The target was a HEPN domain-containing protein from Candidatus Bathyarchaeota archaeon.

Target sequence: MSVSVAMHEIEAIEGLLSPYVYYSYEAERVLAALRELKDALNKMDKHRIRQVMEGLSNIESMAAPYRGYDFVEEALEHSKRLLDELRKIVEV

Starting nanobody, numbered sequentially along the chain: QVQLVETGGGLVQPGGSLRLSCTASGFVYDRYTSNWVRQAPGKGLEWLSGIRAKFNVTYYADSVKGRFTISRDNAKNTLYLQMNSLQPDDTAVYFCAKWTTPNDKLTGGIGQWIWGQGTQVTVSS

A model of the two together, with the target as the first chain:
């Protein structure tokens, strides 16, 4: 189910970024957006889901100078899958 | 309008030192990490170091840890990179960079990197 898949992708991203929250305000802001997204998914608030989707599209450009690090590439893969699942959720 | 200007690059012999400076104008200071990033000839961007202004917390890529030191001078609105024990593989254009968004939320608009023009560092005998 798309919500369940989306939650798994969120948790994967959280696991990859949480060790860096002290060092990176960028990581802190992504984690804050993911918390907001989890709340919106639990309530099926499609308007808020769409708002977070717009912000999550920033992740690839935000990652630009960090490309090449394994955890960054993995987080980007998860974020792309997450956005794909969110598109399905807001369409229905 | 946010602007970043790098200075201090040049030619140096292996084992030498340089200090790069990045002077900022017009941006919100205590939010996003200030960073040093380099691009060697024919290669992609390599993040080197970052500093969170509010907590003065620093972080370094393994490739430069122990040789490079990031710091800042709030009075001069200037970010520094002290580079010691330079080797030919450190030859690159060095940029300071900072992520920004229209507001302090990831969900509040399109973000972008603000880059300086870069400064060339060449390490050669």
């Amino acid at each position: 189910m798309s919500v369940s898949v989306a939650m798994h992708e969120i948790e994967a991203i959280e696991g990859l970024l949480s060790p860096y929250v002290y060092y990176s305000y960028e990581a802190e802001r992504v984690l804050a957006a993911l918390r907001e997204l989890k709340d919106a998914l639990n309530k099926m608030d499609k308007h808020r889901i769409r708002q977070v989707m717009e912000g999550l599209s920033n992740i690839e450009s935000m990652a630009a100078p960090y490309r090449g690090y394994d955890f960054v590439e993995e987080a980007l893969e998860h974020s792309k899958r997450l956005l794909d699942e969110l598109r399905k959720i807001v369409e229905v | 309008q946010v602007q970043l200007v790098e200075t201090g690059g040049g030619l140096v012999q292996p084992g030498g030192s340089l200090r790069l400076s990045c002077t900022a104008s017009g941006f919100v200071y205590d939010r996003y990490t200030s960073n040093w990033v380099r691009q060697a000839p024919g290669k992609g961007l390599e993040w080197l170091s970052g500093i969170r202004a509010k907590f003065n917390v620093t972080y370094y890529a393994d490739s430069v840890k122990g040789r490079f030191t990031i710091s800042r001078d709030n009075a001069k609105n200037t970010l520094y990179l002290q580079m010691n024990s330079l080797q030919p593989d450190d030859t690159a254009v060095y940029f300071c960079a900072k992520w920004t968004t229209p507001n302090d939320k990831l969900t509040g608009g399109i973000g972008q990197w603000i880059w300086g023009q870069g400064t060339q560092v060449t390490v050669s005998s």

All structures and binding effects described here were predicted by computation, and none was measured in an experiment.

The first variant made the replacements G109F and I110A in the binder's CDR3. G109 had formed a backbone hydrogen bond to target N58, which I110 only grazed. This variant was predicted to bind more tightly than the start and became the template, the design on which further replacements were made. F109 kept the hydrogen bond and lay against target V30, A33, G55, L56 and M62, while binder L106 gave up its contacts with V30, G55 and N58. The ring probably helped by covering a nonpolar patch that glycine could not fill, although its effect was not separated from that of I110A.

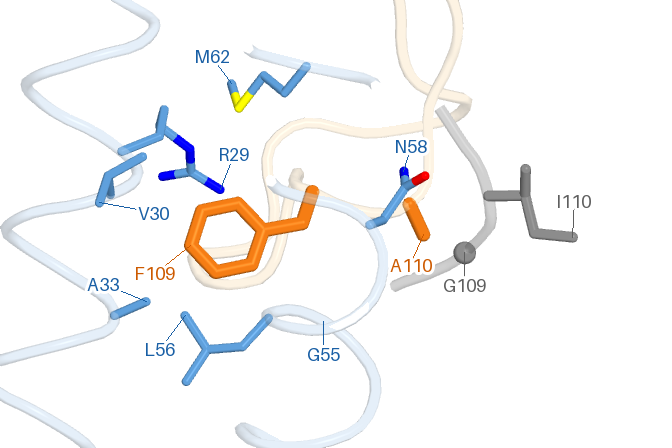
G109F and I110A near target V30, A33, N58 and M62, with old side chains in gray, new ones in orange and target residues in blue. In every panel, a dashed line is a polar contact in that particular model; the text counts only contacts that most of the models share.

Next came R52N and W113D. Binder R52 had formed a salt bridge with target E28 and a hydrogen bond to the V21 backbone. Binder W113 had rested on target M62, P65 and Y66 and hydrogen-bonded to the backbone of S61 and M62. The pair was predicted to bind far more weakly, and no reliable complex emerged. Asparagine lacks arginine's reach and charge, and aspartate lacks tryptophan's broad ring, so either loss could have been responsible.

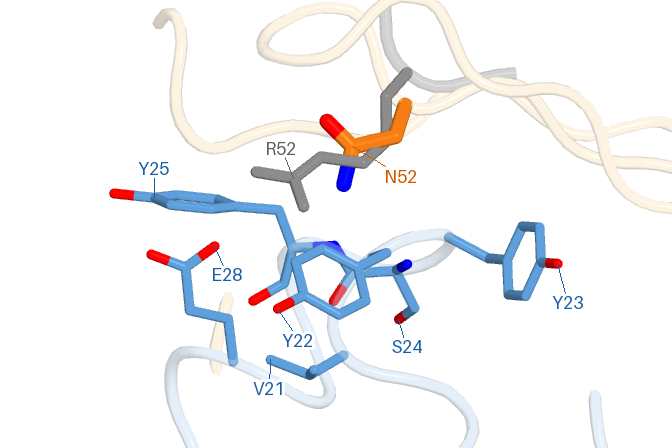
R52N, overlaid on the template's pose, beside target V21, Y25 and E28.

Y32F, N35D and R52G were tried together. Binder Y32 had leaned on target Y25, binder N35 had brushed target E26 and Y66, and R52 had supplied the salt bridge. Predicted binding was much weaker, with the nanobody's placement uncertain. Removing arginine and adding aspartate made the binder more negative near the target's E26 and E28, a plausible source of trouble.

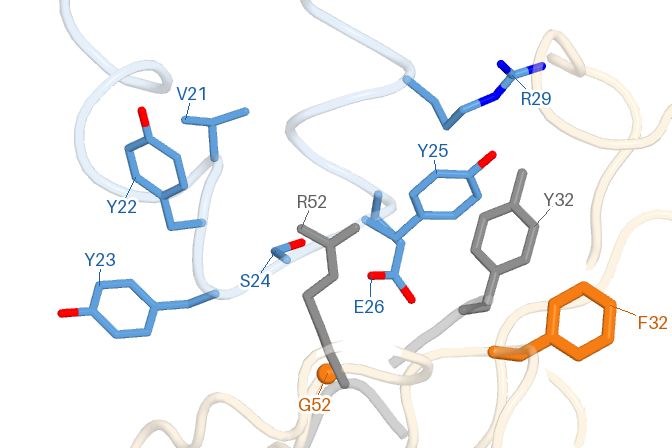
R52G and Y32F, overlaid near target Y23, Y25 and E26.

Another variant combined V57Y, G111Y and W113V. V57 had touched target Y22 and Y23, the G111 backbone had bonded to target N58, and W113 had covered target M62, P65 and Y66. It was predicted to bind far more weakly and had no dependable bound structure. Valine cannot donate tryptophan's side-chain hydrogen bond, and the tyrosines may have crowded sites that had held small residues.

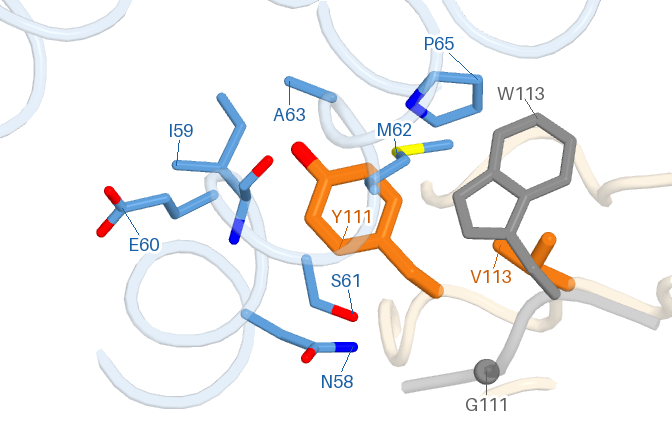
W113V and G111Y, overlaid near target N58, S61, M62 and P65.

Y32A, R52Y and L106R changed the binder's tyrosine against target Y25, its arginine paired with target E28, and a leucine lightly touching target R29, A32 and A33. The result was predicted to bind more weakly. Y52 lay along target Y22 through Y25 and hydrogen-bonded to E28, while A32 still reached Y25. The nanobody shifted, and its framework residue W47 moved from target Y66 and Y69 to A64 and P65. A neutral hydrogen bond may have been an incomplete substitute for the salt bridge.

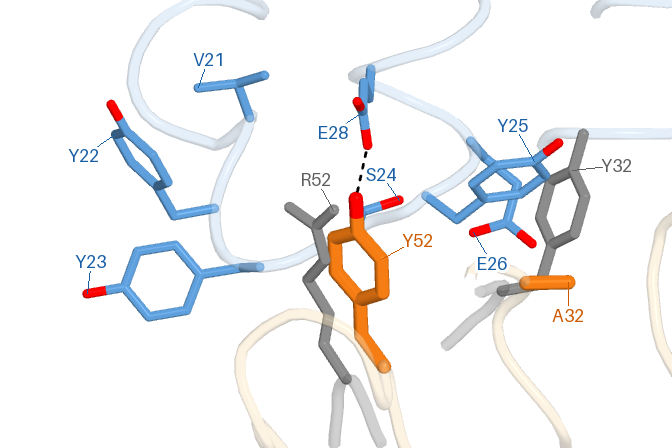
R52Y and Y32A with target Y22, Y23, Y25 and E28.

R31K, Y59T and D104L followed. In the template, R31 had skimmed target Y25, Y59 had sat against target Y20 and Y23, and the D104 backbone had bonded to target R29. The model predicted far weaker binding and could not settle on an arrangement. Threonine was probably too small to cover the target tyrosines, though exchanging a loop aspartate for leucine could also have mattered.

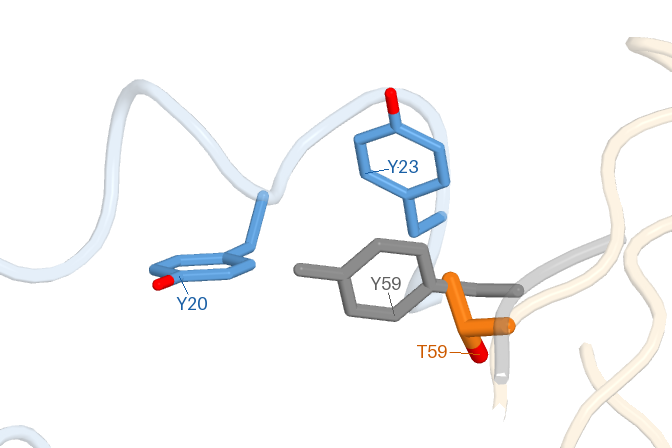
Y59T beside target Y20 and Y23.

N35M was paired with F109N. Binder N35 had only marginal contact with target E26 and Y66, whereas F109 had filled the patch around target V30 and M62. This variant was predicted to bind much more weakly, without a trustworthy complex. A polar amide would be poorly compensated for shedding water against that nonpolar surface, although the methionine might have contributed too.

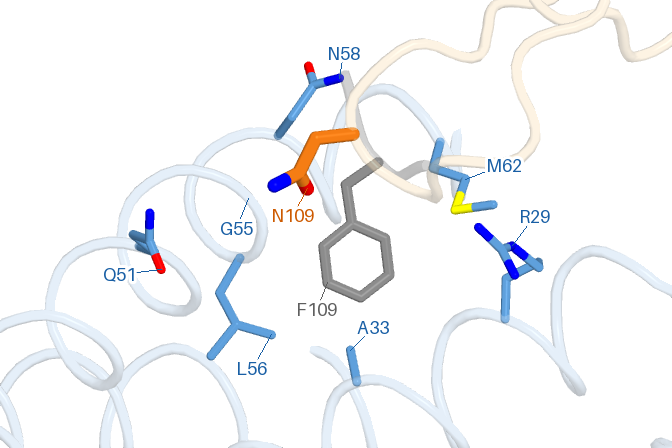
F109N, overlaid near target A33, G55, L56 and M62.

L106E and F109S replaced the same ring along with the leucine that grazed target R29, A32 and A33. Binding was again expected to be far weaker, and the binder's position was unresolved. Small, polar serine would probably leave the patch uncovered, and any attraction between the new glutamate and target R29 apparently did not make up for it.

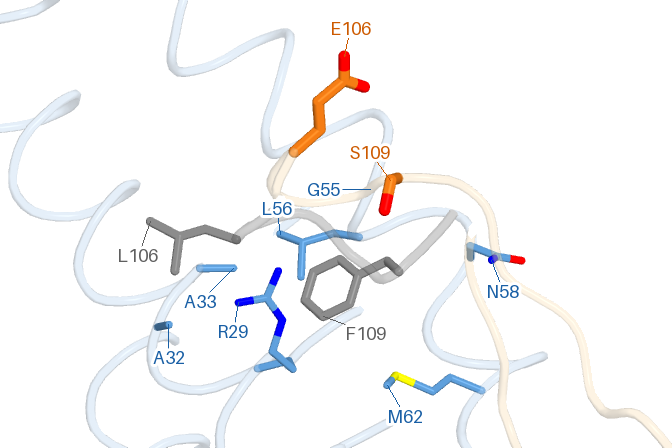
F109S and L106E, overlaid near target R29, A33, L56 and M62.

The next replacements were T58M, K105S and F109V. Binder T58 had scarcely reached target Y23, the K105 backbone had bonded to target R29, and F109 had occupied the nonpolar patch. Predicted to bind more tightly, this variant became the template with all three replacements. V109 touched target V30, G55 and M62 and kept the backbone bond to N58. S105 preserved the bond to R29, and binder W99 gained contact with target Y25. A smaller hydrophobic side chain thus seemed acceptable at 109, but the contacts did not reveal which replacement produced the gain.

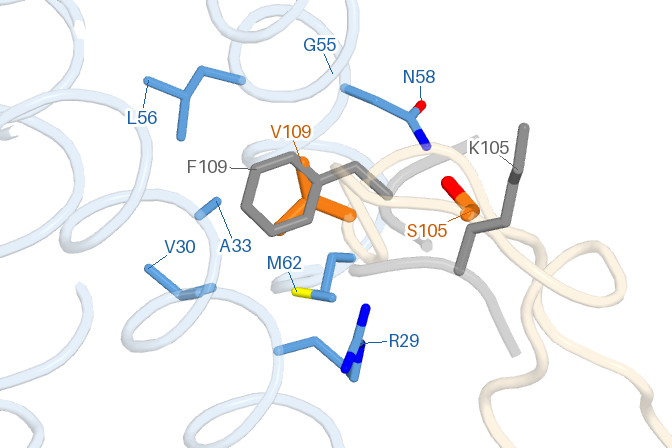
F109V and K105S with target R29, V30, G55 and M62.

On this template, T33I, L106E and W113D were combined. Binder T33 had hydrogen-bonded to the backbone of target Y23 and Y25, L106 had brushed target R29 and R48, and W113 had contacted target E26, M62, P65 and Y66. The prediction was for far weaker binding, with no convincing pose. Isoleucine has no hydroxyl for hydrogen bonding, and aspartate at 113 would put a negative charge near target E26, so there was more than one likely cause.

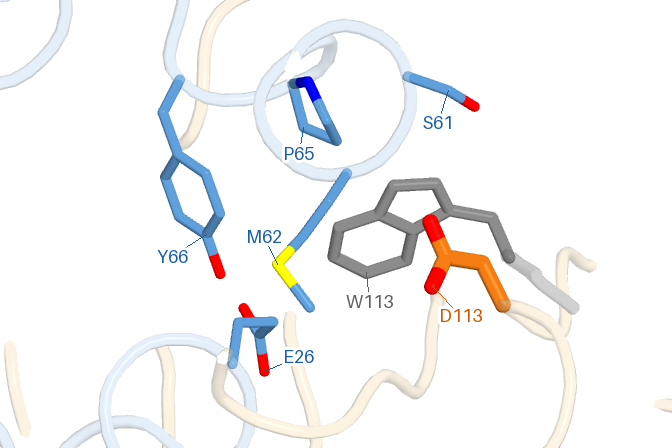
W113D, overlaid near target E26, M62, P65 and Y66.

F55G, W99N and W113D each replaced an aromatic residue. F55 had lain against target Y22, W99 against target Y25, E26 and M62, and W113 against the surface from M62 to Y66. The variant was predicted to bind much more weakly and could not be placed reliably. These short substitutes presumably buried far less of the target than the rings had.

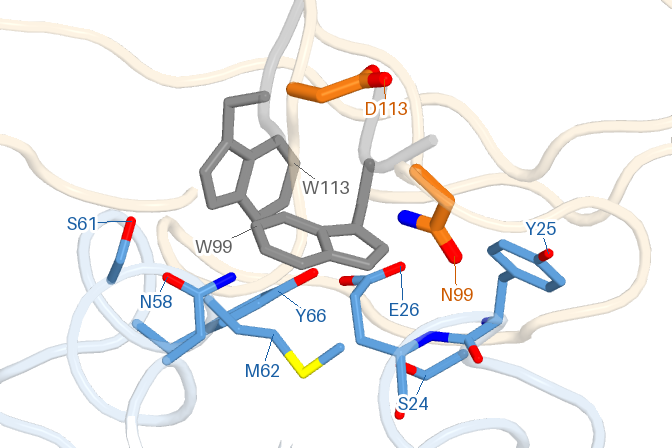
W113D and W99N, overlaid near target Y25, E26, M62 and Y66.

S105D and V109F came next. The S105 backbone had bonded to target R29, and V109 had touched target V30, G55 and M62. Together the replacements gave weaker predicted binding. F109 regained target A33 and L56, but D105 lost the R29 bond and merely grazed target Y25. Binder T33 also lost its bond to target Y23, and framework V37 and L45 left target P65. Since phenylalanine had been accommodated earlier, the aspartate may have altered how the loop sat, though this was not tested alone.

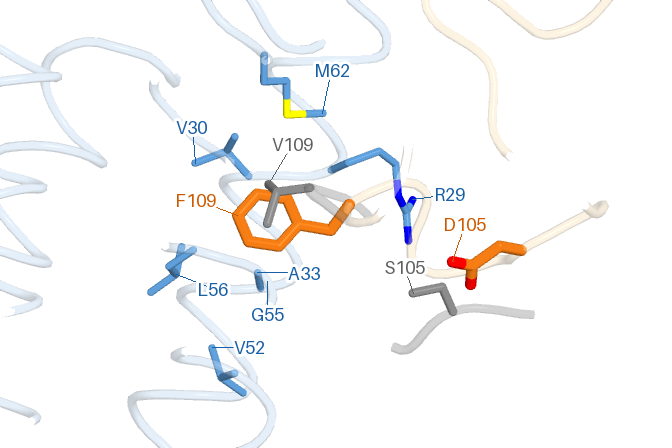
V109F and S105D with target R29, V30, A33 and L56.

R52N, W99M and V109L altered the salt bridge to target E28, the ring against target Y25, E26 and M62, and the valine in the nonpolar patch. This combination was predicted to bind far more weakly, leaving no well-defined interface. Leucine preserved the hydrophobic character of 109, so the changes at 52 and 99 were the likelier causes, although a poor leucine fit remained possible.

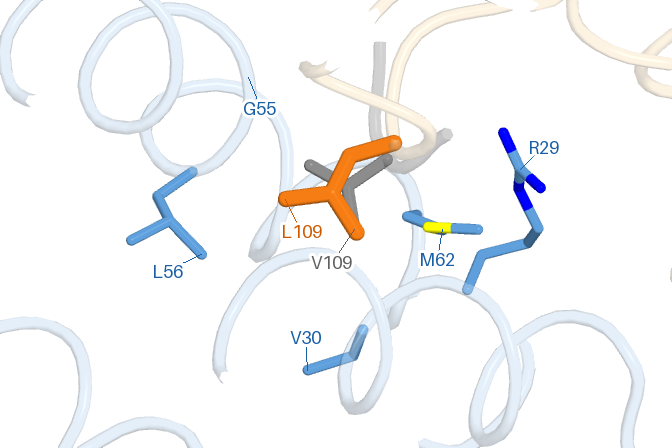
V109L beside target V30, G55, L56 and M62.

Another variant carried F55Y, S105P and A110D. Binder F55 had contacted target Y22, S105 had bonded through its backbone to target R29, and A110 had lightly touched target G55 and N58. Modelled binding was far weaker, and the bound geometry was uncertain. Proline restricts the backbone and removes its amide hydrogen, which could have reshaped CDR3. The added charge at 110 or hydroxyl at 55 might also have interfered.

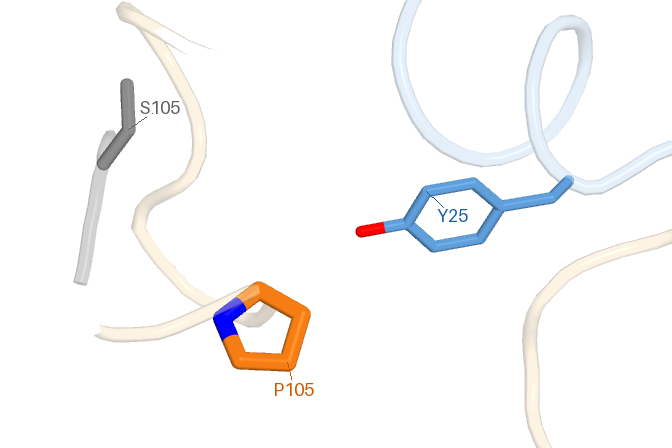
S105P, overlaid near target Y25.

W99L, V109S and W113H replaced binder residues that all met target M62, with W99 also reaching Y25, V109 reaching V30, and W113 reaching P65 and Y66 of the target. The variant was predicted to bind much more weakly, and no credible complex resulted. Smaller or more polar side chains probably broke up the hydrophobic cluster around the methionine.

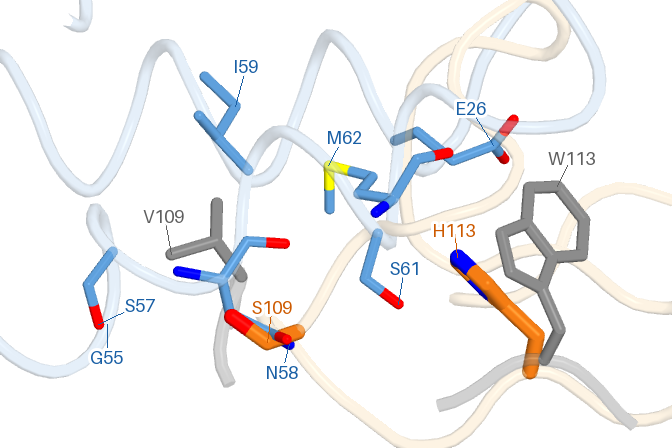
V109S and W113H, overlaid near target E26, G55, N58 and M62.

M58R, V109F and A110I were then introduced. Binder M58 had hardly touched target Y23, V109 had sat on target V30, G55 and M62, and A110 had skimmed target G55 and N58. This variant was predicted to bind more tightly and was carried forward as the template. F109 extended to target A33 and L56, although the backbone bonds from binder 109 and G111 to target N58 disappeared. R58 remained peripheral, and I110 made no consistent contact. Fuller coverage of the patch, this time with S105 retained, was a reasonable explanation, but indirect help from the other replacements could not be excluded.

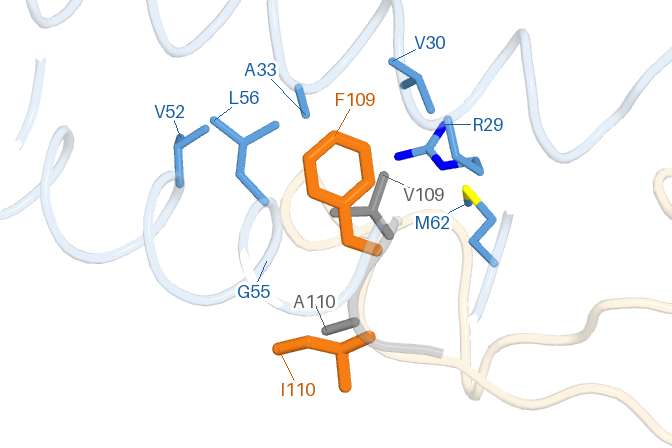
V109F and A110I with target V30, A33, G55, L56 and M62.

R31D, V57R and W113D were made on that template. R31 had rested against target Y25, V57 against target Y23, and W113 against target E26, M62, P65 and Y66. Far weaker binding was predicted, with no secure placement of the nanobody. Every variant lacking W113 had fared this way, which suggested that the tryptophan was an anchor, although it was never replaced alone.

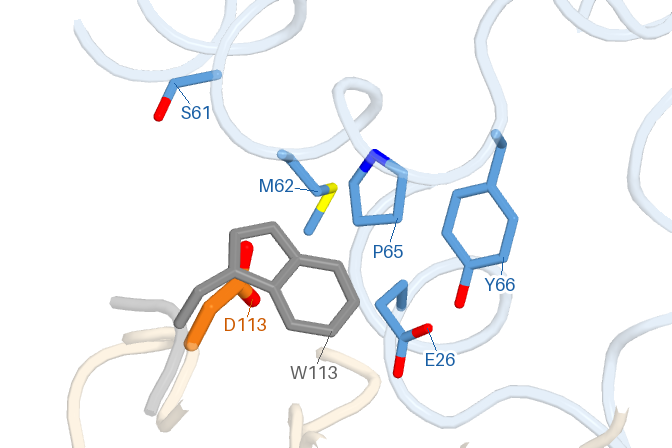
W113D, overlaid beside target E26, S61, M62 and Y66.

T33H and L106Y changed the threonine bonded to the backbone of target Y23 and Y25 and the leucine brushing target R29 and E36. The variant was predicted to bind far more weakly. H33 touched target Y25 without those hydrogen bonds, and Y106 reached target Q51. Binder R31, Y32 and T101 all lost their contacts with Y25. The larger histidine probably disturbed the close fit around that tyrosine.

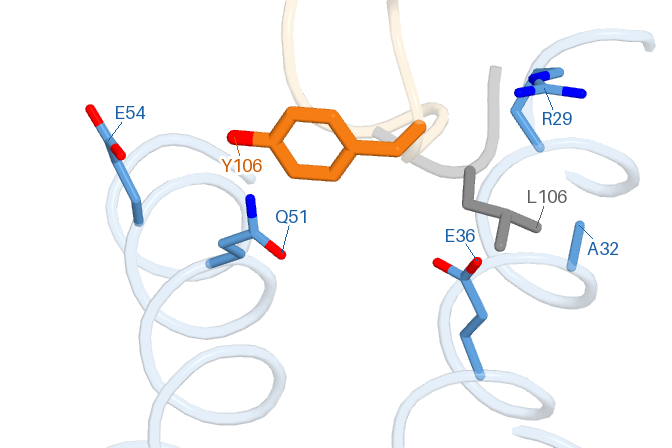
L106Y near target R29, E36 and Q51.

The best design overall was the variant made with M58R, V109F and A110I. It differed from the start by T58R, K105S and G109F, had a confidently modelled interface, and was predicted to bind far more tightly than the starting nanobody.

Final sequence: QVQLVETGGGLVQPGGSLRLSCTASGFVYDRYTSNWVRQAPGKGLEWLSGIRAKFNVRYYADSVKGRFTISRDNAKNTLYLQMNSLQPDDTAVYFCAKWTTPNDSLTGFIGQWIWGQGTQVTVSS

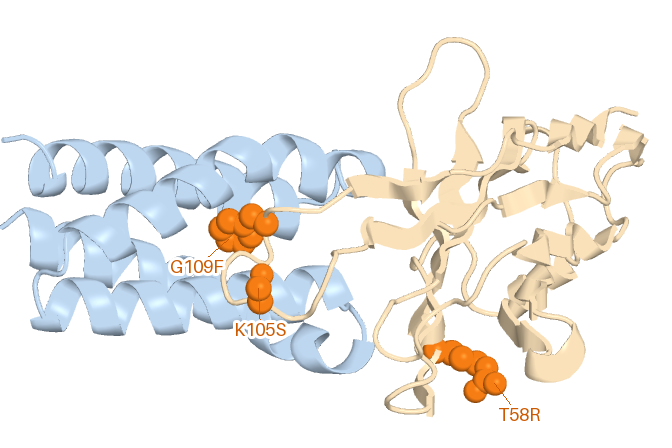
The whole final complex, with the target in pale blue, the binder in pale orange and the side chains that differ from the start as orange spheres.

For this target, the predictions favored a hydrophobic side chain at binder 109 against target V30, G55 and M62. Valine was accommodated, and phenylalanine also reached A33 and L56. They favored tryptophans at 99 and 113 around target M62, arginine at 52 to pair with target E28, and a small hydrogen-bonding threonine at 33 beside the backbone of target Y23 and Y25. Binder R31, Y32, F55, V57, Y59 and T101 covered the target's Y22, Y23 and Y25, while framework V37, L45, W47 and W115 gathered around target P65.

Because replacements always came in groups, these preferences remained inferences. The predictions argued against polar residues at 109, smaller or charged substitutes for the interface tryptophans at 99 and 113, loss of the arginine at 52, bulkier residues at 33, and aspartate or proline in place of serine at 105.